# A nanobody on a zinc ribbon: what each mutation did

The most distinctive residue of this site is a tyrosine that sits, in sequence, between two cysteines of a zinc ribbon. The target is a C4-type zinc ribbon domain-containing protein from a Cloacimonadota bacterium. The binder is a nanobody, which meets it through three variable loops (CDR1 to CDR3) and part of its framework. Every structure and every outcome here was computed, and nothing was measured at the bench.

Target sequence: MDKQLELLIMLHDLDLLLKEINNEKKAGFEVTEHKEELRKAKEKVIKGLEPTFLKRYEKLIDRYPRAVAPVIDGICYGCFVTLPTSFVVRKNKNEEVTICPYCGRFIYWFED

Starting nanobody: QVQLQESGGGLVQAGGSLRLSCAASGTTVSDYISGWYRQAPGKEREFVATILDDGSTLYADSVKGRFTISRDNAKNTVYLQMNSLKPEDTAVYYCAVNDGWTRPGNRPNLYWGQGTQVTVSS

Co-folded model of the target and the binder:
């Protein structure tokens, strides 16, 4: 898997975890001791990202709940639109950062 | 209501050039993801090119280096410059616009034009 794609997936996971912690705090649960570790991990991931990918990621997460989405059975699970066949039959899936031509999210494939 | 009007198709010899235009009305294309797709008889519609909201571009491998997508925000128009045309480029070309940035939620709102015929003779 491409290194930048790995970092984007990791960044997305960390952001989702941080959102869950903030929601638990609003509901009156105290889980703050792990929040700073997650922020530090997020900072390390961001340092490894190309600035153009980080900019696009930030724009996406500002507008959508998900900036990075799996492709399953030829469908982008960010926008739920069937991808063109040329995206589905690619030989080098996950070997480069790939963007959905319809919604602009980062996409990755499950291999099975 | 968003409407898309393609123009610029026609008959051209192999090795020639055409420029397709997609004029949008009822919205602005500056914040949209716009693209070109094509369909030959008996084939499914295939991806040609996309210009993202930030101006970056994506191309199908079959057209990379020969086709260029661009956008003129002042004219609310998306272009496809097609150079070094081949007979296998013969198809109906469709413009598509996704305005998902202006709708709440995750689902894109895709608009399609009527298509313009491109025929490349050998």
């Amino acid at each position: 898997m491409d290194k930048q794609l790995e970092l984007l997936i990791m960044l997305h996971d960390l952001d989702l975890l941080l959102k869950e912690i903030n929601n638990e705090k609003k509901a009156g649960f105290e889980v703050t001791e792990h929040k700073e570790e997650l922020r530090k991990a997020k900072e390390k991931v961001i340092k490894g990202l190309e600035p153009t990918f980080l900019k696009r990621y930030e724009k996406l997460i500002d507008r959508y709940p998900r900036a990075v989405a799996p492709v399953i059975d030829g469908i982008c699970y960010g926008c739920f639109v069937t991808l063109p066949t040329s995206f589905v039959v690619r030989k080098n899936k996950n070997e480069e950062v790939t963007i959905c031509p319809y919604c602009g999210r980062f996409i990755y494939w499950f291999e099975d | 209501q968003v409407q898309l009007q393609e123009s610029g198709g026609g008959l051209v010899q192999a090795g020639g050039s055409l420029r397709l235009s997609c004029a949008a009305s009822g919205t602005t294309v500056s914040d949209y993801i716009s693209g070109w797709y094509r369909q030959a008889p008996g084939k499914e519609r295939e991806f040609v090119a996309t210009i993202l909201d930030d101006g970056s571009t994506l191309y199908a491998d079959s057209v990379k280096g020969r086709f260029t997508i661009s956008r003129d925000n002042a004219k609310n128009t998306v272009y496809l410059q097609m150079n070094s045309l081949k007979p296998e480029d013969t198809a109906v070309y469709y413009c598509a616009v996704n305005d998902g940035w202006t709708r709440p939620g995750n689902r894109p709102n895709l608009y399609w034009g009527q298509g313009t015929q491109v025929t490349v003779s050998s």

Residues are counted sequentially along each chain, so the nanobody numbers are not a standard antibody scheme. The tyrosine is target Tyr102, between Cys100 and Cys103. Around it lie a greasy patch (Val81, Phe87, Ile99, Pro101) and a basic one (Arg56, Lys59, Arg63). In the starting pose, binder Leu52 and Leu58 covered the first, while Asp53 and Asp54 formed salt bridges with the second. CDR3 reached Tyr102 through Asn98 and Leu110, and Trp101 lay against Arg63 and Tyr64.

## 1. L58F and L110K

This double mutant ranked far lower than the starting design, which remained the running best. Leu58, in CDR2, had packed against the target's Ile99 and Pro101; Leu110, in CDR3, against Val81 and Tyr102. The model could not settle on a placement for the mutant, so there are no new contacts to compare. A charged lysine in place of a greasy leucine beside Val81 probably hurt, but the pair cannot be separated.

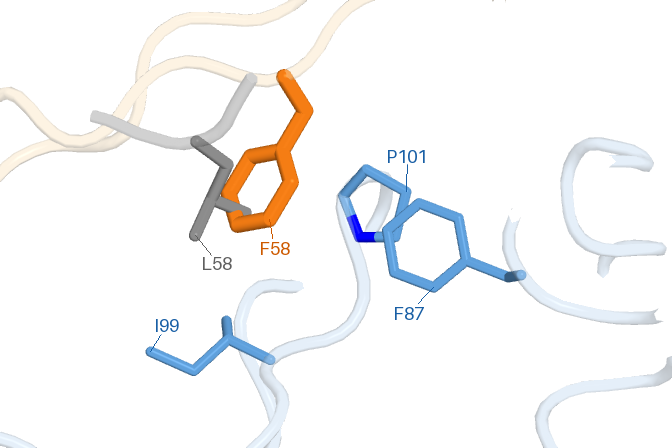
Close-up of L58F, with the old side chain in gray, the new one in orange and target residues Phe87, Ile99 and Pro101 in blue. Only one of the repeated predictions is pictured each time, with dashes for its possible hydrogen bonds; only those that persist from model to model count as bonds in the text.

## 2. N98D

This single mutant came out level with the running best, which was kept. In CDR3, the Asn98 side chain had hydrogen-bonded to the backbone of target Tyr102 and packed against its ring. Asp98 gave up both and formed a salt bridge with Arg63 instead, in a pose that had shifted. Binder Glu44 also lost its hydrogen bond to Thr85. The new charge pairing probably made up for what was lost around Tyr102.

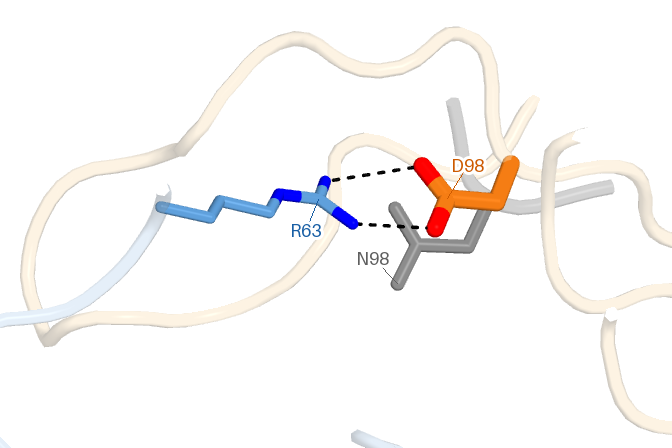
Close-up of N98D, with the old binder laid onto the new pose and target Arg63 drawn.

## 3. L52D and G100I

By the model, this mutant was far less likely to bind, and the running best stood. Leu52, in CDR2, had rested on the target's Arg56 and Ile99, while Gly100, in CDR3, only grazed Tyr64. No reliable pose emerged, so the contacts cannot explain the drop. One plausible factor is that aspartate is a poor partner for greasy Ile99, though G100I may have contributed as much.

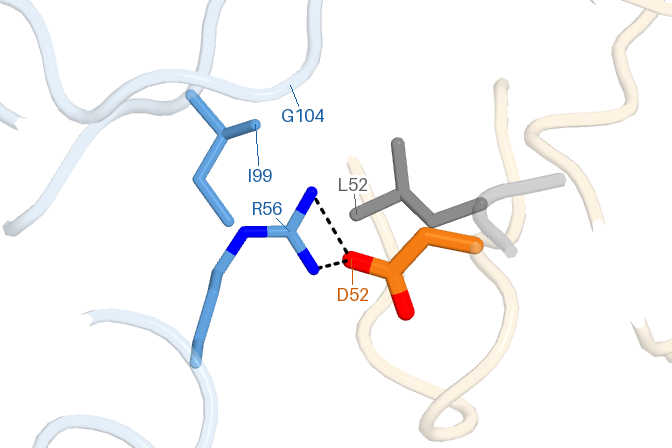
Close-up of L52D, with target residues Arg56, Ile99 and Gly104 drawn.

## 4. Y32N and L52F

This mutant ranked higher and became the running best. Position 32, in CDR1, had no steady target contact before or after. In CDR2, Leu52 had packed on Arg56 and Ile99; Phe52 kept Ile99, left Arg56 and added Pro101 and Gly104. Elsewhere, Leu58 now met Phe87, and the backbones of Gly100 and Arg103 hydrogen-bonded to target Arg63. The larger aromatic side chain probably covered more of the greasy patch, but with two mutations made together, neither can claim the gain.

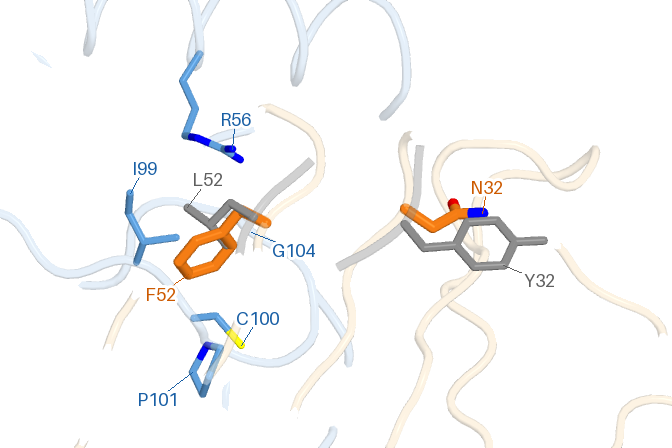
Close-up of L52F and Y32N, with target residues Arg56, Ile99, Cys100, Pro101 and Gly104 drawn.

## 5. P108K

Nothing much changed with this CDR3 mutation: the mutant ranked about even with the running best, which was retained. Pro108 had packed against target Cys79, and Lys108 held no lasting contact with the target. The simplest inference is that the proline's contact had been contributing little to predicted binding.

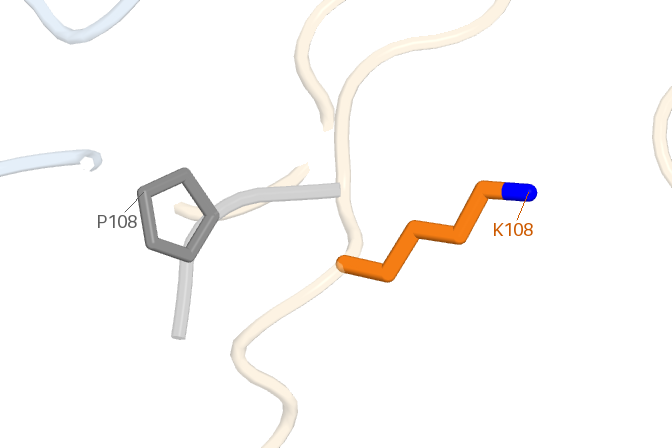
Close-up of P108K, with the old binder laid onto the new pose and no target residue close enough to be drawn.

## 6. F52L, D53L and N98H

This triple mutant was a far poorer predicted binder, and the running best was unchanged. Phe52 had covered Ile99, Pro101 and Gly104; neighboring Asp53 had formed salt bridges with Arg56 and Lys59; Asn98 had held Tyr102. The mutant had no dependable pose, so the new contacts are unknown. Trading a negative charge for a greasy leucine in front of two basic residues probably cost something, but the three mutations cannot be told apart.

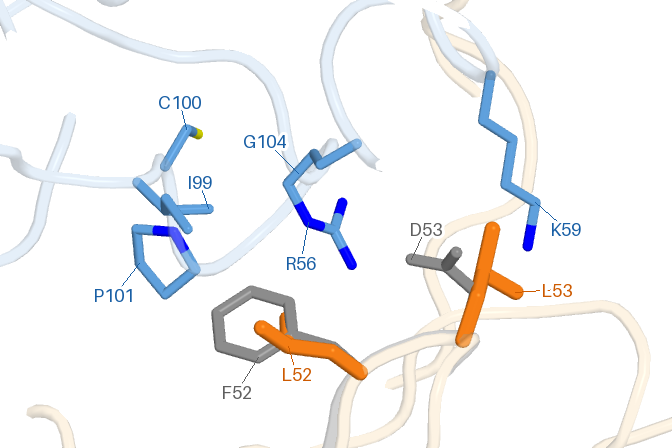
Close-up of F52L and D53L, with the mutant laid onto the earlier design's pose and target residues Arg56, Lys59, Ile99, Cys100, Pro101 and Gly104 drawn.

## 7. L58Y

Made alone, this CDR2 mutation gave a mutant that ranked lower, so the running best stayed. Tyr58 still packed on target Phe87, as Leu58 had. The losses were in its neighbors: Thr50 and Phe52 came away from Pro101, and Asp53 lost its salt bridge with Arg56. Ser56 gained a hydrogen bond to Arg56, and Asp54 now lay against Lys59. The bulkier side chain probably disturbed the residues beside it.

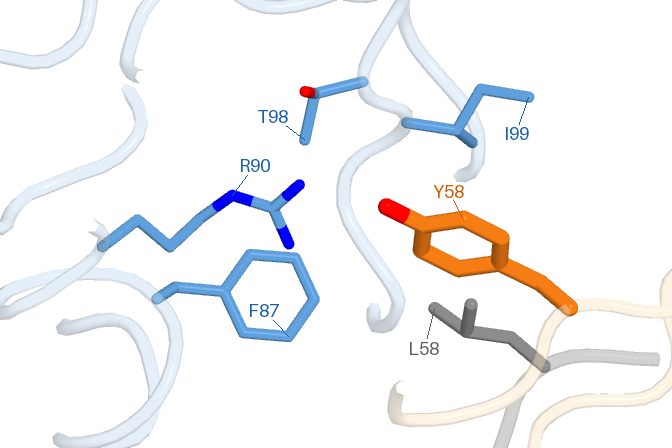
Close-up of L58Y, with target residues Phe87, Arg90, Thr98 and Ile99 drawn.

## 8. D53Q, W101V and N106Y

The model made this mutant far less likely to bind, and the running best held. In CDR2, Asp53 had bridged Arg56 and Lys59; Gln53 only skimmed Arg63 and Tyr64. In CDR3, Trp101 had spread over Lys59, Leu60, Arg63 and Tyr64, whereas Val101 met Tyr64 alone. Tyr106 lost the contact Asn106 had made with Pro65. The pose shifted, and Asp54 also lost its salt bridge with Arg56. Glutamine has no charge to offer the basic patch, which probably accounts for part of the fall.

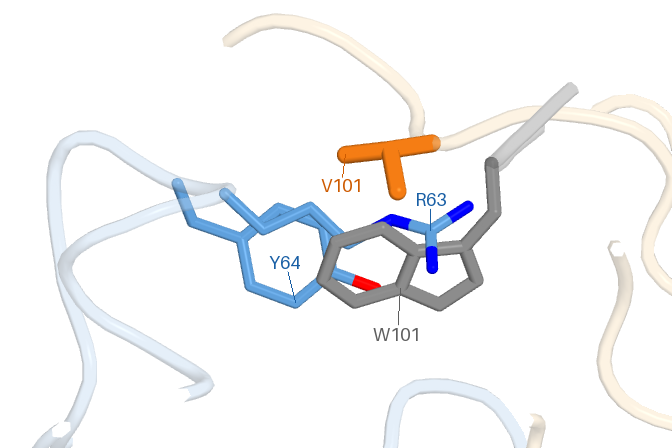
Close-up of W101V, with the old binder laid onto the new pose and target residues Arg63 and Tyr64 drawn.

## 9. N98D, W101L and R103F

This CDR3 mutant ranked lower, and the running best was not replaced. Asp98 exchanged its hold on Tyr102 for a salt bridge with Arg63. Leu101 kept none of the tryptophan's contacts, and Phe103 made no steady one, losing the backbone hydrogen bond Arg103 had made to Arg63. Asp53 also lost its salt bridge with Arg56. One new charge pair probably could not offset so many losses, though which mutation mattered most is unresolved.

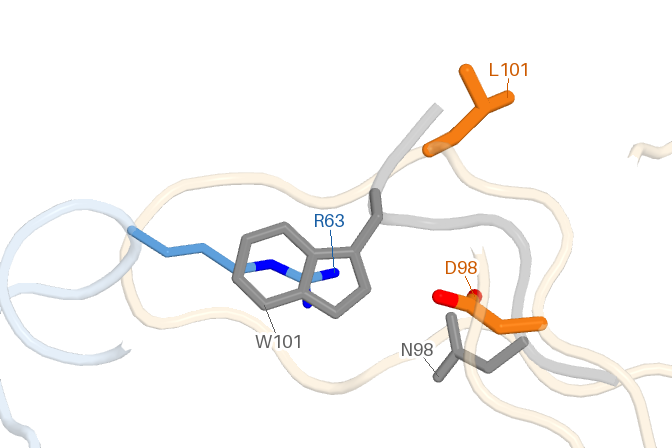
Close-up of W101L and N98D, with the old binder laid onto the new pose and target Arg63 drawn.

## 10. F52I and D54S

Two CDR2 mutations together made a far poorer predicted binder, leaving the running best in place. Ile52 touched Arg56 and Ile99 but gave up the phenylalanine's contacts with Pro101 and Gly104. Asp54 had formed a salt bridge with Arg56; Ser54 touched nothing steadily. Farther off, framework Trp112 came away from Tyr102. Serine carries no charge to pair with the arginine, a likely part of the cost, but the two mutations were not tested apart.

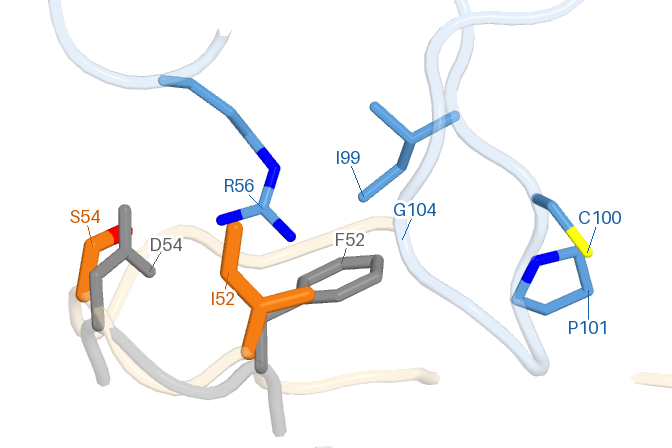
Close-up of F52I and D54S, with target residues Arg56, Ile99, Cys100, Pro101 and Gly104 drawn.

## 11. N106E and L110G

This CDR3 pair ranked far lower, and the running best remained. Glu106 left Pro65 and only brushed Phe80. Gly110 lost everything Leu110 had made with Val81 and Tyr102. The pose shifted: Asp53 moved its salt bridge from Arg56 to Arg63, and Thr50 lost Pro101. Glycine has no side chain with which to cover a greasy surface, which is probably one reason for the drop.

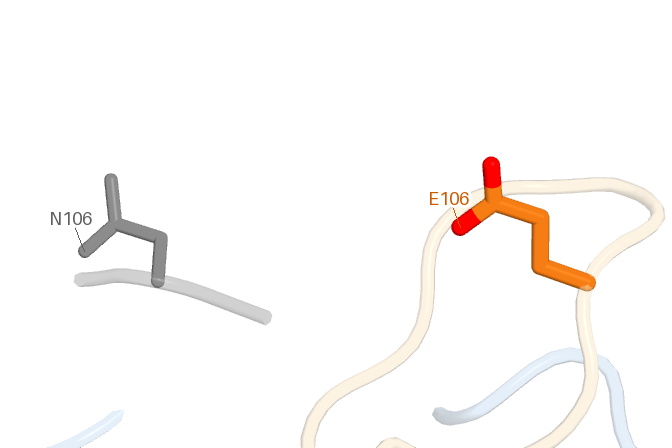
Close-up of N106E, with the old binder laid onto the new pose and no target residue close enough to be drawn.

## 12. W101Y and L110M

By the model, this mutant was less likely to bind, and the running best was kept. Tyr101 retained only Tyr64 out of the tryptophan's four partners, and the backbone hydrogen bond to Arg63 went too. Met110 stayed on Tyr102 but left Val81. In CDR2, Asp53 lost its salt bridge with Arg56, while Ser56 gained a hydrogen bond to the same arginine. The smaller tyrosine ring probably covered less of the target, but L110M may share the blame.

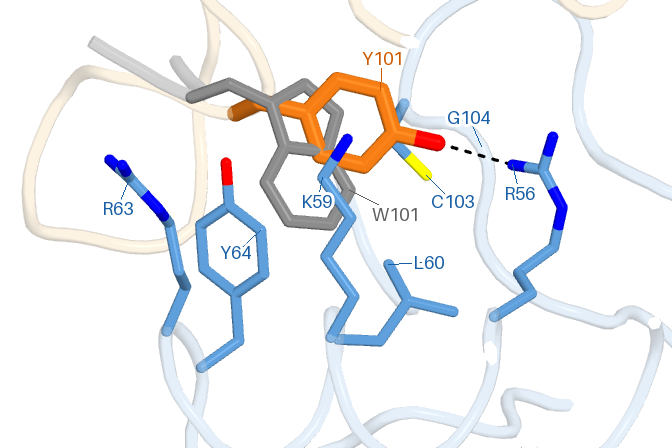
Close-up of W101Y, with target residues Arg56, Lys59, Leu60, Arg63, Tyr64, Cys103 and Gly104 drawn.

## 13. F52H and D54Y

This CDR2 mutant was a far poorer predicted binder and did not displace the running best. Phe52 had lain on Ile99, Pro101 and Gly104, and Asp54 had paired with Arg56. The model found no convincing arrangement for the mutant, so its contacts say nothing. Loss of the negative charge facing Arg56 is a reasonable suspect, as is the more polar histidine; the result does not choose between them.

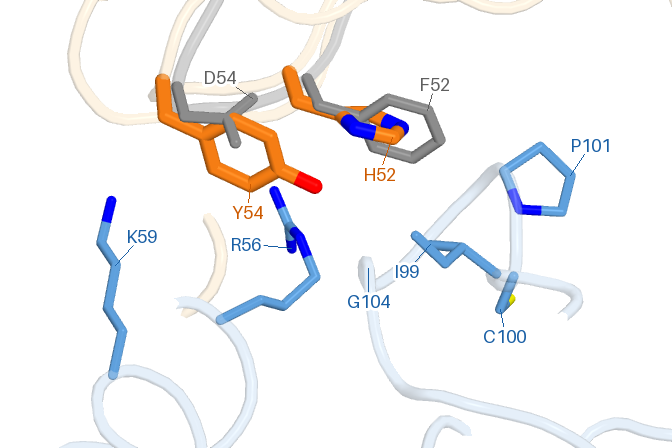
Close-up of F52H and D54Y, with the mutant laid onto the earlier design's pose and target residues Arg56, Lys59, Ile99, Cys100, Pro101 and Gly104 drawn.

## 14. I33N, N98R and R103L

This mutant ranked lower, so the running best carried on. In CDR1, Ile33 had packed on Tyr102 and Cys103; the Asn33 side chain hydrogen-bonded to the Tyr102 backbone instead. Arg98 still packed on Tyr102 but lost asparagine's hydrogen bond there, and Leu103 barely reached Pro65. As the pose shifted, Asp53 and Asp54 both lost their salt bridges with Arg56. Another positive charge near a basic site was probably unhelpful, though three mutations share the result.

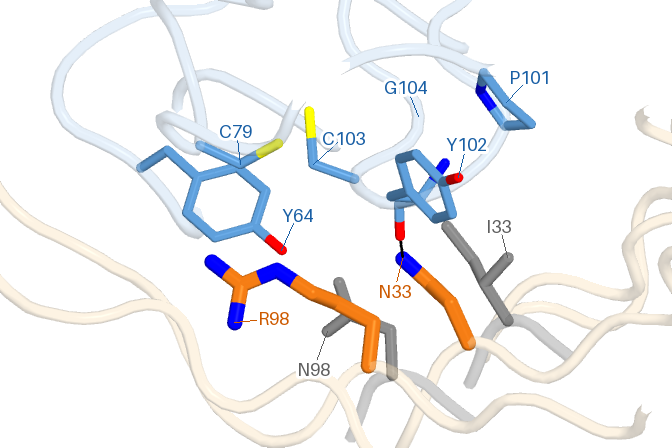
Close-up of I33N and N98R, with target residues Tyr64, Cys79, Pro101, Tyr102, Cys103 and Gly104 drawn.

## 15. N98Y

This single mutant was a better predicted binder and became the running best. Tyr98 gave up the asparagine's hydrogen bond to the Tyr102 backbone but packed across Cys79, Tyr102 and Cys103. Asp53 moved its salt bridge from Arg56 to Arg63, Ser56 hydrogen-bonded to Arg56, and Trp101 lost Lys59. Because the mutation was made alone, the gain is its own. A large aromatic side chain probably suits the surface around Tyr102 better than a small polar one.

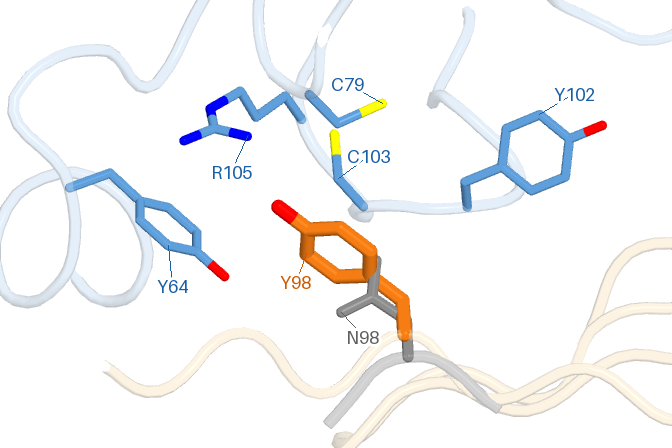
Close-up of N98Y, with target residues Tyr64, Cys79, Tyr102, Cys103 and Arg105 drawn.

## 16. I33V, W101E and N109K

This mutant ranked higher and took over as the running best. Val33 packed on both Tyr102 and Cys103, where Ile33 had lately met only Cys103. Glu101 just grazed Arg63, on which Trp101 had packed, and Lys109, like Asn109, had no steady contact. Asn32 now hydrogen-bonded to Arg63, and Tyr98 and Pro108 reached Tyr64, although Asp53 lost its salt bridge with Arg63. A negative charge near that arginine may have helped, but the gain belongs to the three mutations jointly.

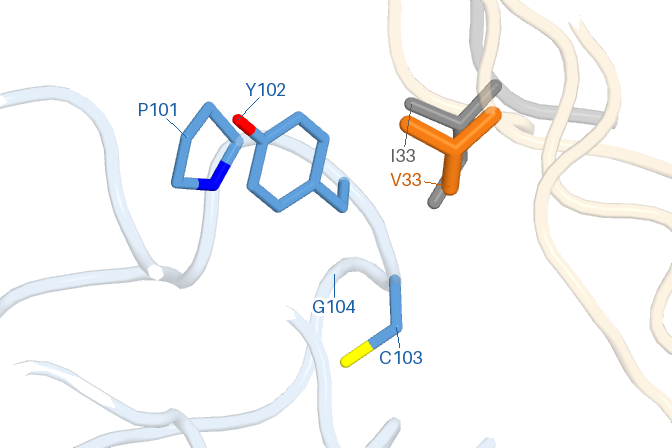
Close-up of I33V, with target residues Pro101, Tyr102, Cys103 and Gly104 drawn.

## 17. T50S, D54T and E101V

The model rated this mutant far less likely to bind, and the running best was unaffected. In CDR2, the Thr50 side chain had hydrogen-bonded to the Pro101 backbone and packed on that proline, while Asp54 had paired with Arg56. Glu101 had made only slight contact with Arg63. No trustworthy pose was found for the mutant. Removing two negative charges opposite a basic patch is the likeliest problem, but no contact confirms it.

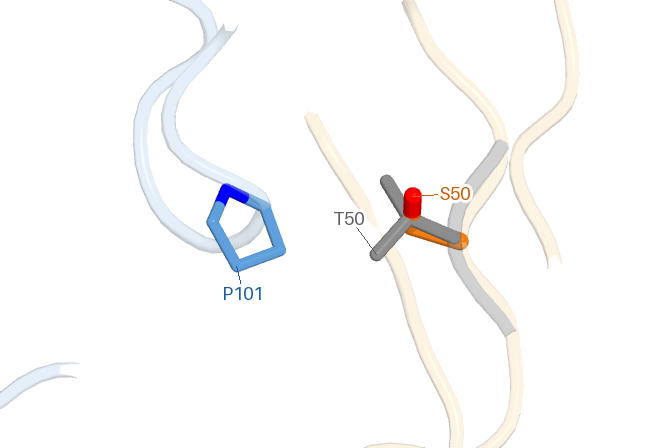
Close-up of T50S, with the mutant laid onto the earlier design's pose and target Pro101 drawn.

## 18. V33A and D53N

This double mutant ranked far lower, and the running best survived. Ala33, in CDR1, only just touched Tyr102, where Val33 had packed on Tyr102 and Cys103. Asp53 had held a salt bridge with Lys59; Asn53 merely skirted Arg63. The pose shifted, and Thr50, Leu58 and Pro108 each lost a packing contact. Alanine is smaller and asparagine uncharged, so both mutations probably weakened the fit, in unknown proportion.

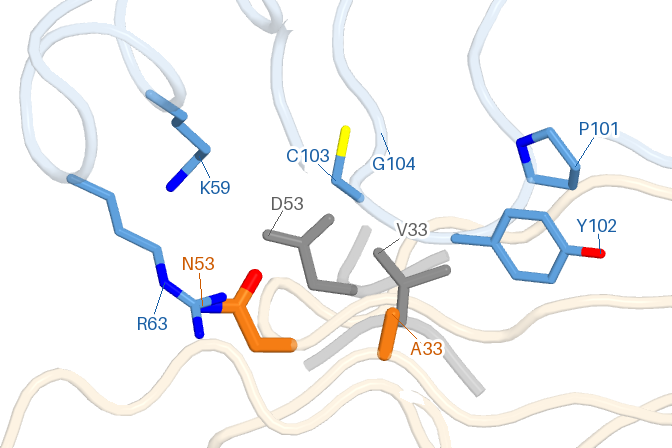
Close-up of V33A and D53N, with target residues Lys59, Arg63, Pro101, Tyr102, Cys103 and Gly104 drawn.

## 19. F52L

Returning CDR2 position 52 to leucine left the predicted ranking about the same, and the running best was kept. Phe52 had packed on Ile99 and Gly104; Leu52 packed on Arg56 and Ile99. Asp53 gained a salt bridge with Arg56, while Ser56 lost its hydrogen bond to that residue and Leu58 let go of Phe87. Either greasy side chain can probably cover Ile99 well enough in this background.

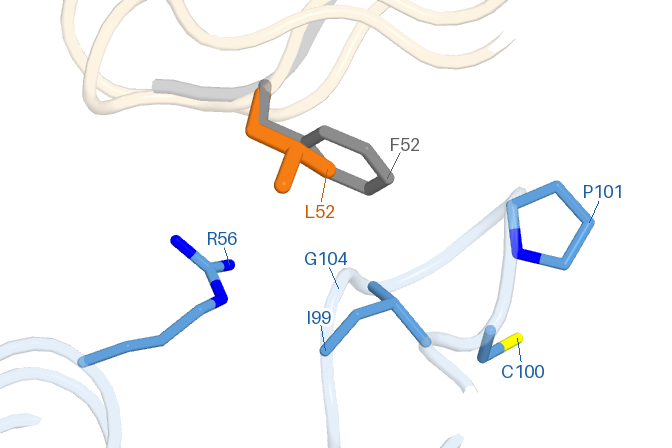
Close-up of F52L, with target residues Arg56, Ile99, Cys100, Pro101 and Gly104 drawn.

## The best design and what this target wants

The overall best is the mutant that combined I33V, W101E and N109K with the earlier Y32N, L52F and N98Y. It ranked far higher than the starting nanobody, with a confidently predicted interface.

Final nanobody: QVQLQESGGGLVQAGGSLRLSCAASGTTVSDNVSGWYRQAPGKEREFVATIFDDGSTLYADSVKGRFTISRDNAKNTVYLQMNSLKPEDTAVYYCAVYDGETRPGNRPKLYWGQGTQVTVSS

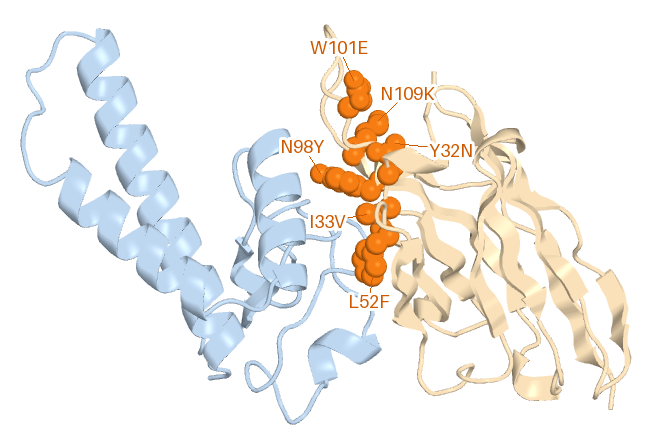
The whole final complex, with the target in pale blue, the binder in pale orange and the side chains that differ from the start as orange spheres.

The clearest lesson concerns position 98, which faces Tyr102. The predictions favor a large aromatic there: tyrosine helped on its own, while aspartate alone merely broke even. Position 33, beside it, appears to want a compact greasy side chain such as valine; asparagine and alanine appeared only in mutants that ranked lower, always with other mutations.

The greasy patch asks for greasy partners. Leucine is favored at 58, where tyrosine alone did worse. Position 52 accepts phenylalanine or leucine, and the mutants with aspartate, histidine or isoleucine there all fell far, though never through that mutation alone. Leucine at 110 is also worth keeping, since lysine, glycine and methionine all came with losses, again in company.

The basic patch asks for negative charge. In the final model, Asp53 pairs with Lys59 and Asp54 with Arg56. Every mutant that replaced either aspartate ranked far lower, so both are best left alone, even though other mutations were always present. At 101, glutamate came with a gain and valine, leucine and tyrosine with losses, but none was tested alone.

Position 108 looks tolerant, at least of lysine in the earlier background where it was tried. What the predictions advise against is bulk at 58, charge set against the greasy patch, and the loss of negative charge facing Arg56 and Lys59.